The site on this adenylate/guanylate cyclase domain-containing protein from a Deltaproteobacteria bacterium poses a problem of mixed chemistry. Arginines and loop backbone lie beside a stretch of histidine, valine and proline, so a binder must compensate polar groups for the water they lose while also covering nonpolar surface.

The target sequence is: MTFREAELVLFTADLAGYARATAHMPPLEVAELLEGWYRELDAVIGRRGGRVVKYMGDGCLATFPTDRCLAAAEAATQLLDHRSATGLEIRVGVRIHLGIVAEGEVEVGADRRYDVFGSAVNDLFRMGGARSVLIIEPVYHRLPEDQRGSWHKHHVPAVYAWAR

The starting design, a 69-residue minibinder, is: NELKELVMKFLKKFYTKEVEESGNTIEDPDIAYDLFVYYANQNDLYPLVEPLGFDEDVFFEVYEEYKNQ

Here is the predicted structure of the unmutated complex.
């Protein structure tokens, strides 16, 4: 059995308007832009104890241990406030969820790679959008109380948004 | 116009309600957009808006009309 259940902080980052911004760029320039962006994601997430699971077009899926919700939130706000990686003025959106997933190595043919699965991952991606930082209530309540002041509660949908 | 009416209905029903209940105003159109997208995904509204040509430009046009009321 190569899979096990674990509770993880689930994290996505994406670029708003990426398709429009790159629609007329030569493919080589797009590749260089994404490589720089992926390196920034790796550095910001990794230095805070997160793990990038995979890169997907203009973004990534990452995880953090459950005791690092503040670290995940700080990674998100650093990405939102930082415009340096792309050379384009493209907004960054982040979503942070918390839930039980199956994790492990997926083998298809000769390809073998780590991934995570489950309704919590699906719920993370159903948050959609890429223009703000949104976290679910369980993530918000794991933040230290003195770090909650810039998060605004919304009821429909039920979520907390980072107020710049 | 059918698409714009759906977006306006969301803003009037839910964005206004958020202000009334929290006492906060959502002044960031990016947050408003992301809340709409999340709401639409949660409620399986994408089949209603996708055939009508929903995109960011439509949302922000309606958002500006809403704010000017």
């Amino acid at each position: 059995m190569t899979f096990r259940e674990a509770e993880l902080v689930l994290f996505t980052a994406d670029l708003a308007g990426y398709a429009r911004a790159t629609a007329h760029m030569p493919p080589l320039e797009v590749a260089e832009l994404l490589e720089g962006w992926y390196r920034e994601l790796d550095a910001v997430i990794g230095r805070r104890g997160g793990r990038v699971v995979k890169y997907m077009g203009d973004g990534c899926l990452a995880t953090f241990p459950t005791d690092r919700c503040l670290a995940a939130a700080e990674a998100a706000t650093q990405l939102l406030d930082h415009r340096s990686a792309t050379g384009l003025e493209i907004r960054v959106g982040v979503r942070i969820h918390l839930g039980i997933v199956a994790e492990g190595e997926v083998e298809v043919g000769a390809d073998r790679r780590y991934d995570v699965f489950g309704s919590a991952v699906n719920d993370l991606f159903r948050m959609g959008g890429a223009r703000s930082v949104l976290i679910i209530e369980p993530v918000y309540h794991r933040l230290p109380e003195d770090q909650r002041g810039s998060w605004h509660k919304h009821h429909v949908p039920a979520v907390y948004a980072w107020a710049r | 116009n059918e698409l714009k009416e759906l977006v306006m209905k969301f803003l009037k029903k839910f964005y206004t309600k958020e202000v009334e209940e929290s006492g906060n105003t959502i002044e960031d159109p990016d947050i408003a957009y992301d809340l709409f997208v999340y709401y639409a995904n949660q409620n399986d509204l994408y089949p209603l808006v996708e055939p009508l040509g929903f995109d960011e430009d439509v949302f922000f046009e309606v958002y500006e009309e809403y704010k000017n009321q």

All structures are computed, and each effect on binding reflects how a structure prediction model judges the interface, with nothing measured. Every mutant is built on and compared with the current lead, initially the starting design.

The first mutant combines p.Glu18Gln, p.Ile31Val and p.Asp34Glu, and predicted binding is greatly reduced. In the lead, Glu18 of helix 1 hydrogen-bonds to target His154 and the backbone of His155 and Val156, while Ile31 of helix 2 rests against target Ala161. Binder Asp34 forms a salt bridge with target Arg95 and hydrogen-bonds to Ser132 and the backbone of Ala130 through Ser132. The mutant cannot be placed reliably, suggesting that even conservative changes of charge or length can spoil this fit.

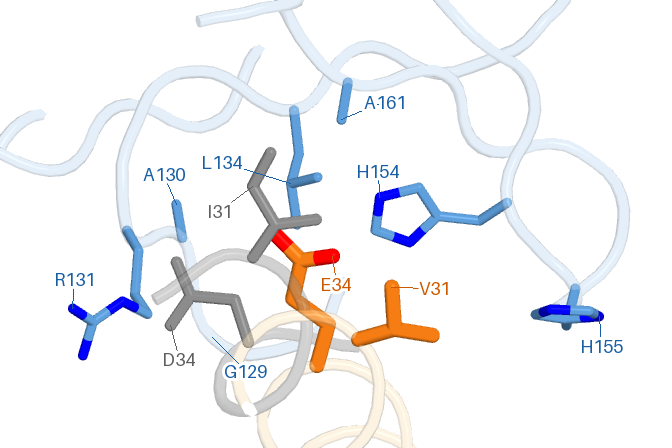
Substitutions p.Asp34Glu and p.Ile31Val, with old side chains gray, new ones orange and target residues, including Arg131 and Ala161, blue. Here and below, any dashes link polar atoms that lie close in one sampled model; only those that persist from model to model count as bonds in the text.

In helix 4, p.Phe60Trp is strongly disfavored by the calculation. The phenyl ring lies against target Arg131, whereas tryptophan yields no dependable complex. The larger indole may be harder to accommodate there.

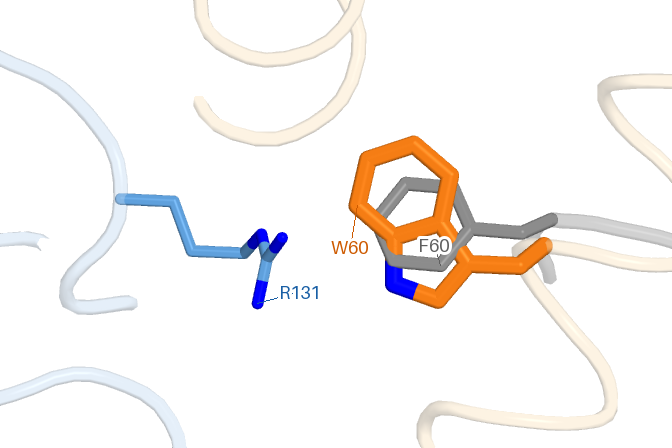
Substitution p.Phe60Trp, overlaid on the lead's pose, beside target Arg131.

With p.Leu35Gln in helix 2, predicted binding is sharply reduced. Leucine contacts target His154 and Pro157, but glutamine retains only the histidine. Other losses include the contact between binder Ile31 and target Ala161. A polar amide probably covers these rings less well than a hydrocarbon does.

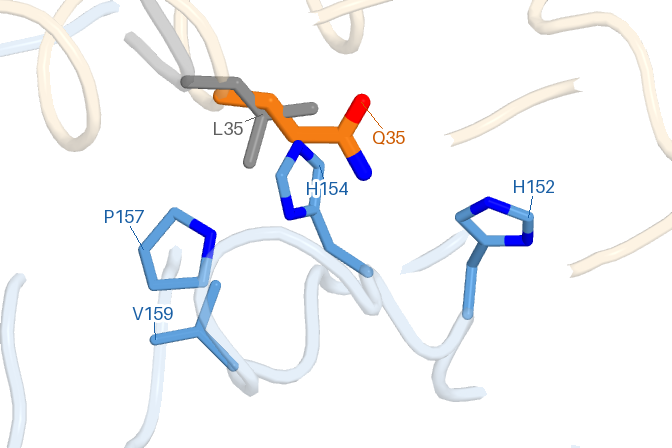
Substitution p.Leu35Gln near target His154 and Pro157.

The combination of p.Glu18Lys, p.Tyr33Phe and p.Asp34Gln is strongly disfavored by the calculation. Binder Tyr33, which lies against target Arg131, loses its hydroxyl, and both backbone-binding carboxylates disappear. No credible binding mode remains, plausibly because of the missing acids, although their effects are not isolated.

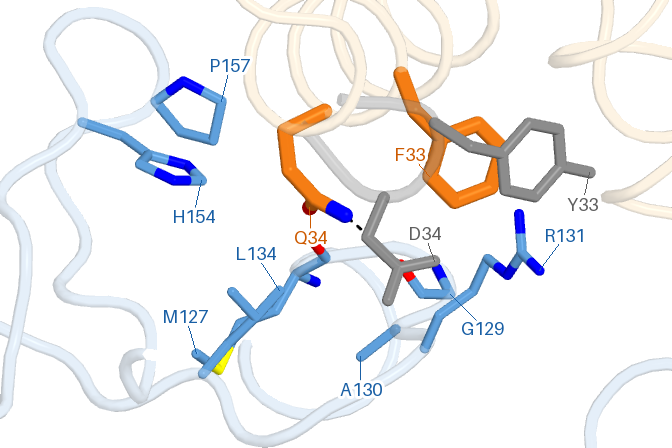
Substitutions p.Asp34Gln and p.Tyr33Phe with target Gly129, Ala130 and Arg131.

Together, p.Glu18Gln, p.Asp34Glu and p.Asp57Gln greatly reduce predicted binding. Besides repeating earlier substitutions, this mutant neutralizes the helix 4 acid that pairs with target Arg20. Its placement is uncertain, and the importance of that salt bridge remains unresolved.

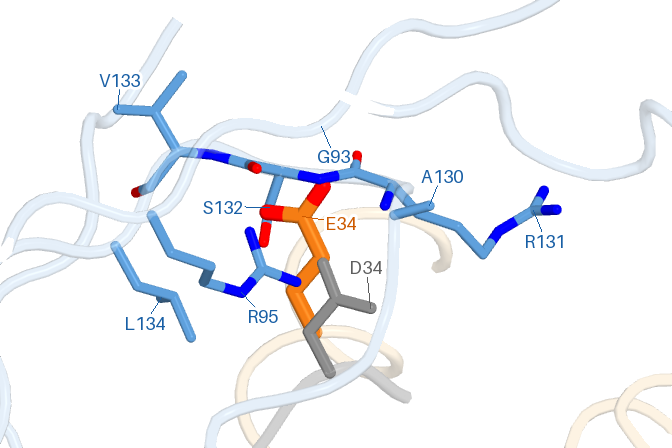
Substitution p.Asp34Glu, overlaid on the lead's pose, near target Arg95 and Ser132.

On its own, p.Ile31Ser is heavily disfavored in the calculation. Serine gives up the contact with target Ala161 and only grazes His154 and His155. The binder shifts, and its Phe14 no longer packs against target Val156, nor its Glu18 against target His154. Nonpolar bulk at position 31 therefore seems to help position the wider interface.

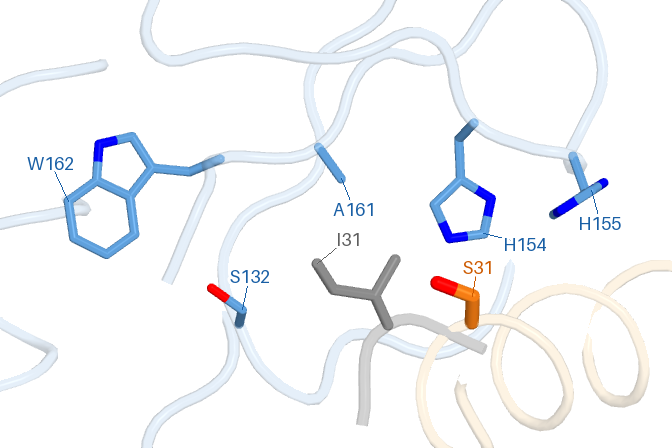
Substitution p.Ile31Ser among target His154, His155 and Ala161.

For the mutant carrying p.Glu18Lys, p.Ile26Thr and p.Asp34Lys, predicted binding is much reduced. The binder loop residue that contacts target His154 becomes smaller and more polar, both acids reverse charge, and no reliable arrangement emerges. Repulsion between binder Lys34 and target Arg95 and Arg131 is one likely contributor.

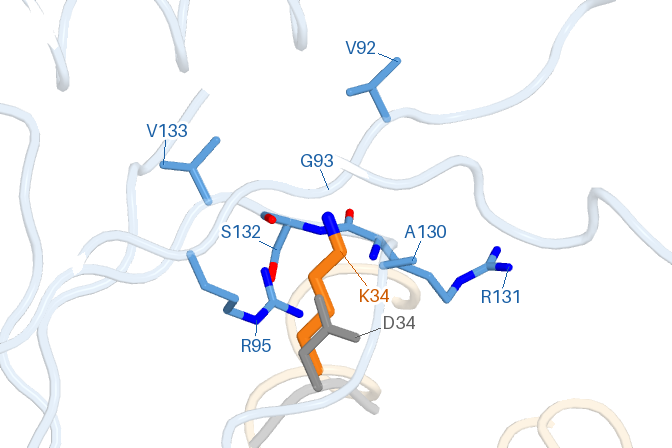
Substitution p.Asp34Lys, overlaid on the lead's pose, near target Arg95 and Arg131.

Substitution p.Phe60Arg leaves predicted binding essentially unchanged and is not retained. It brings a like charge close to target Arg131, while binder Glu56 gains packing against that residue, perhaps in compensation. Binder Glu18 also loses its hydrogen bonds to target His154 and Val156. An aromatic ring thus appears unnecessary at position 60.

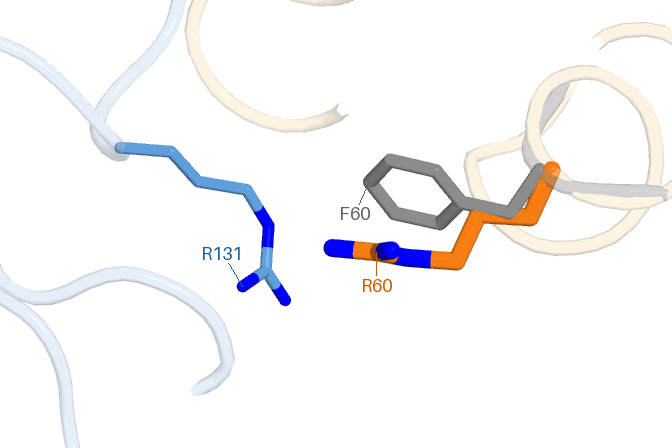
Substitution p.Phe60Arg beside target Arg131.

Combining p.Asp30Thr, p.Ile31Leu and p.Glu56Ser causes a large reduction in predicted binding. In the lead, Asp30 forms salt bridges with target Arg91 and Arg131, and Glu56 also pairs with Arg131. The mutant has no well-defined placement, possibly because neutral hydroxyls leave these arginines without countercharges.

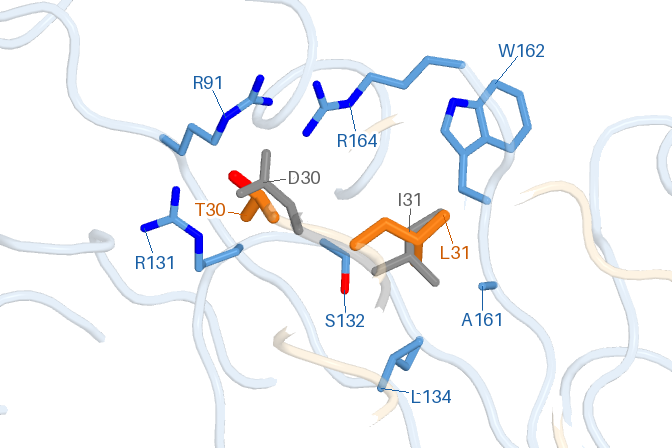
Substitutions p.Asp30Thr and p.Ile31Leu, overlaid on the lead's pose, with target Arg91, Arg131 and Ala161.

With p.Glu21Lys, p.Ile31Leu and p.Tyr38Gly, predicted binding is about unchanged, and the current lead stands. Lys21 settles against target His155, which glutamate only brushes, and Leu31 preserves the contact with target Ala161. Tyr38 covers target Met127, Pro157 and Val159, whereas glycine scarcely reaches the surface. Either the ring is dispensable or the other substitutions offset its removal. The tolerance of leucine here also points toward the lost acids as the previous mutant's difficulty.

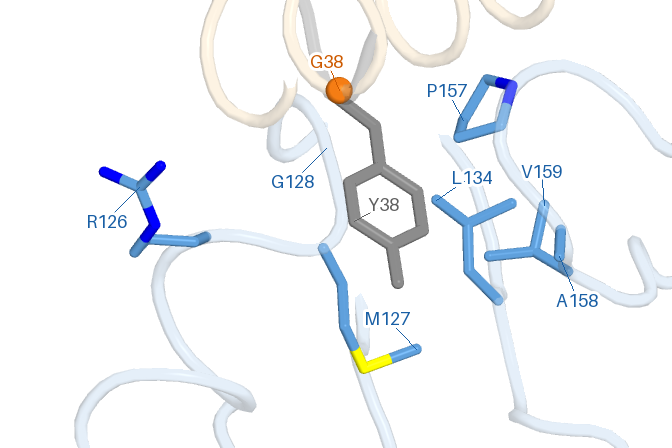
Substitution p.Tyr38Gly near target Met127, Pro157 and Val159.

The set of p.Tyr38Ser, p.Tyr39Asp and p.Gln42Pro is strongly disfavored by the calculation. It removes the Tyr38 ring, puts a charge where Tyr39 meets target Val156, and introduces proline at a helix 2 position with little target contact. No convincing complex results. Since the Tyr38 ring can be lost in another setting, charge burial or helix distortion seems the likelier cause.

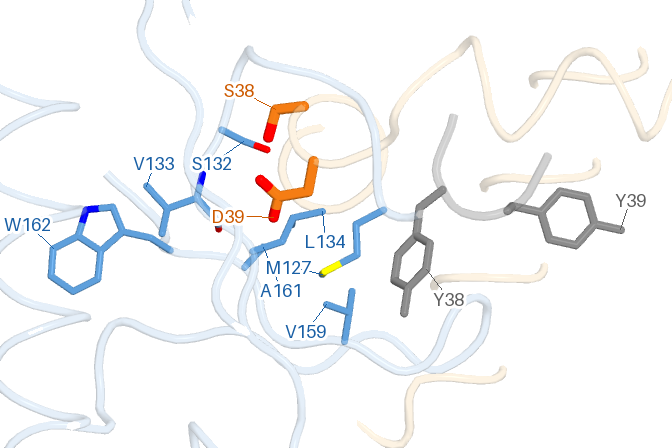
Substitutions p.Tyr38Ser and p.Tyr39Asp, overlaid on the lead's pose, with target Met127 and Val159.

Introducing p.Phe14Lys, p.Glu18Tyr and p.Phe60Trp reduces predicted binding severely. Neither new helix 1 residue keeps a steady contact, forfeiting the packing and hydrogen bonds these positions make along target His154 to Val156. Trp60 does lie against target Arg131 here, but it is disfavored alone, so helix 1 need not explain the whole loss.

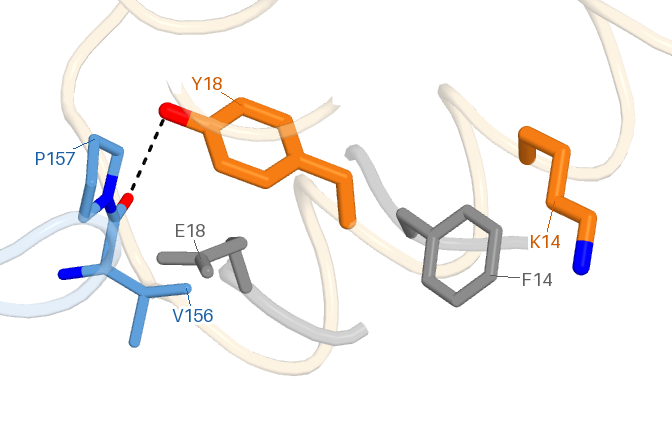
Substitutions p.Glu18Tyr and p.Phe14Lys near target Val156 and Pro157, with the old binder overlaid on the new pose.

Made alone, p.Asp34Ser greatly reduces predicted binding. The short, neutral serine cannot form aspartate's salt bridge with target Arg95 and is unlikely to reproduce its hydrogen bonds along Ala130 to Ser132. The binder has no reliable placement, which suggests that Asp34 anchors the interface and that its loss contributes to the earlier combinations that replace it.

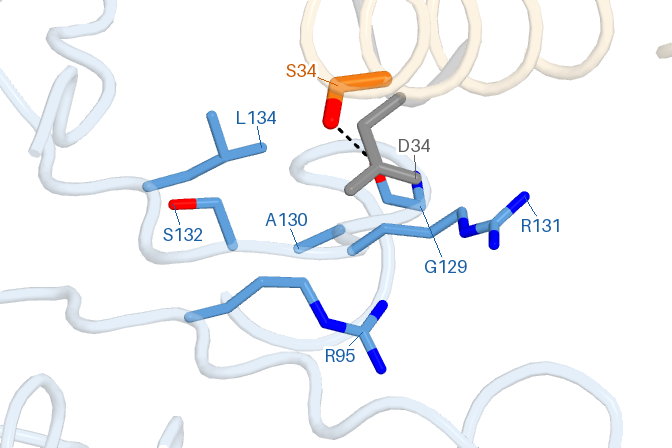
Substitution p.Asp34Ser with target Arg95, Ala130, Arg131 and Ser132.

In helix 2, p.Ala40Leu improves predicted binding, and this mutant becomes the current lead. Neither side chain steadily touches the target, and binder Glu18 loses its hydrogen bonds to target His154 and Val156, so the contacts do not explain the gain. Leucine might improve packing within the binder.

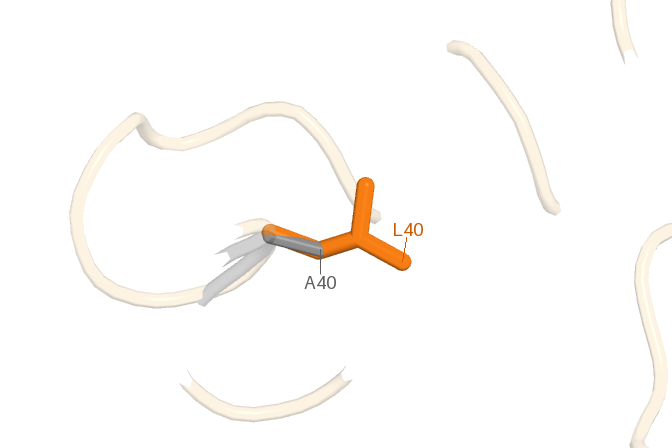
Substitution p.Ala40Leu, with no target residue close enough to be drawn.

Adding p.Phe10Leu, p.Glu20Lys and p.Asn24Glu is favored by the calculation, and all three join Leu40 in the current lead. In the binder loop, Asn24 has no steady target contact, whereas Glu24 hydrogen-bonds to target His152 and lies against it. In helix 1, Leu10 gives up phenylalanine's contact with target Pro157, and neither residue at position 20 steadily engages the target. Binder Lys17 now meets target Val156, and Glu18 recovers its hydrogen bonds to target His154 and Val156 while losing some contacts with His155. The longer reach of Glu24 may account for the gain, but no mutant isolates it.

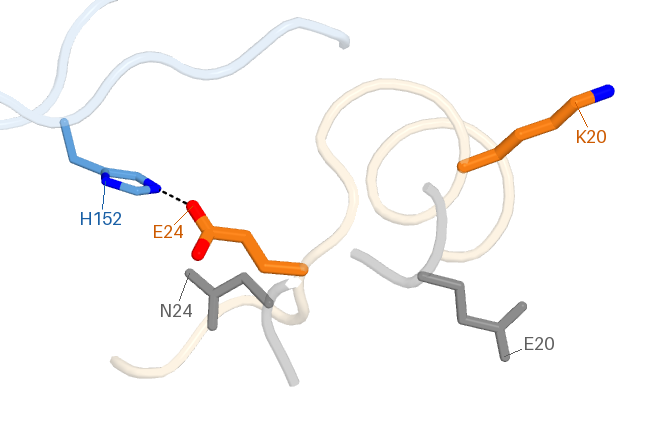
Substitutions p.Asn24Glu and p.Glu20Lys with target His152, with the old binder overlaid on the new pose.

With p.Gln42Met, predicted binding is about unchanged, so the current lead keeps glutamine. Both side chains rest against target Pro157 from helix 2. Binder Tyr38 gains a contact with target Arg126, while binder Leu35 loses its contact with Pro157. A less polar side chain at position 42 apparently offers no net advantage.

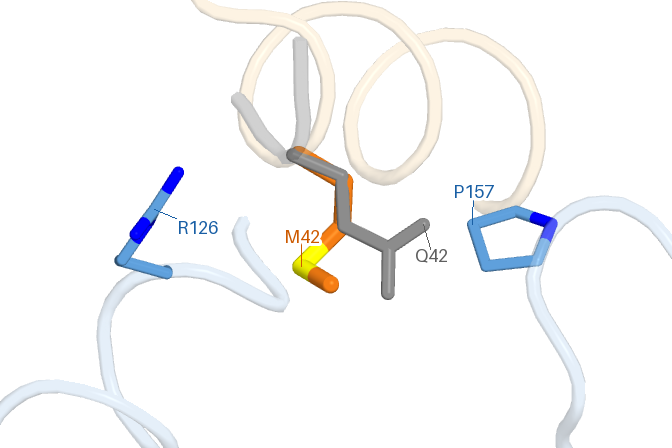
Substitution p.Gln42Met near target Arg126 and Pro157.

The best design overall carries p.Phe10Leu, p.Glu20Lys, p.Asn24Glu and p.Ala40Leu. Its predicted binding is greatly improved over the start, and its interface is modelled with confidence.

Its sequence is: NELKELVMKLLKKFYTKEVKESGETIEDPDIAYDLFVYYLNQNDLYPLVEPLGFDEDVFFEVYEEYKNQ

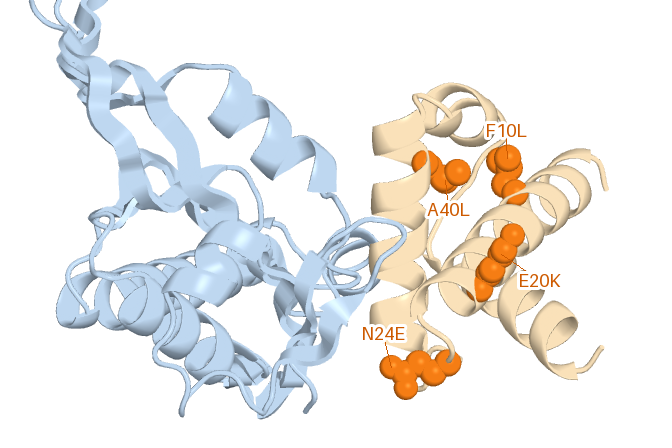
The whole final complex, with the target pale blue, the binder pale orange and the side chains that differ from the start as orange spheres.

Against this target, the predictions favor a binder that pairs well-placed acids with nonpolar packing, chiefly along helix 2. The clearest preferences, each supported by a single substitution, are for aspartate at position 34, facing target Arg95 and the Ala130 to Ser132 backbone, and for aliphatic side chains at 31 and 35, covering target Ala161, His154 and Pro157. Evidence from combined substitutions more tentatively supports acids at binder positions 30 and 56 for the target arginines, glutamates at 18 and 24 for its histidines, and aromatic rings at 14 and 39 against its Val156. Leucine at binder position 40 is favored without steady target contact, while positions 38, 42 and 60 tolerate some variation. The calculations argue against replacing Asp34, placing polar residues at 31 or 35, or enlarging position 60 to tryptophan, and less certainly against a charge at 39 or a proline within helix 2.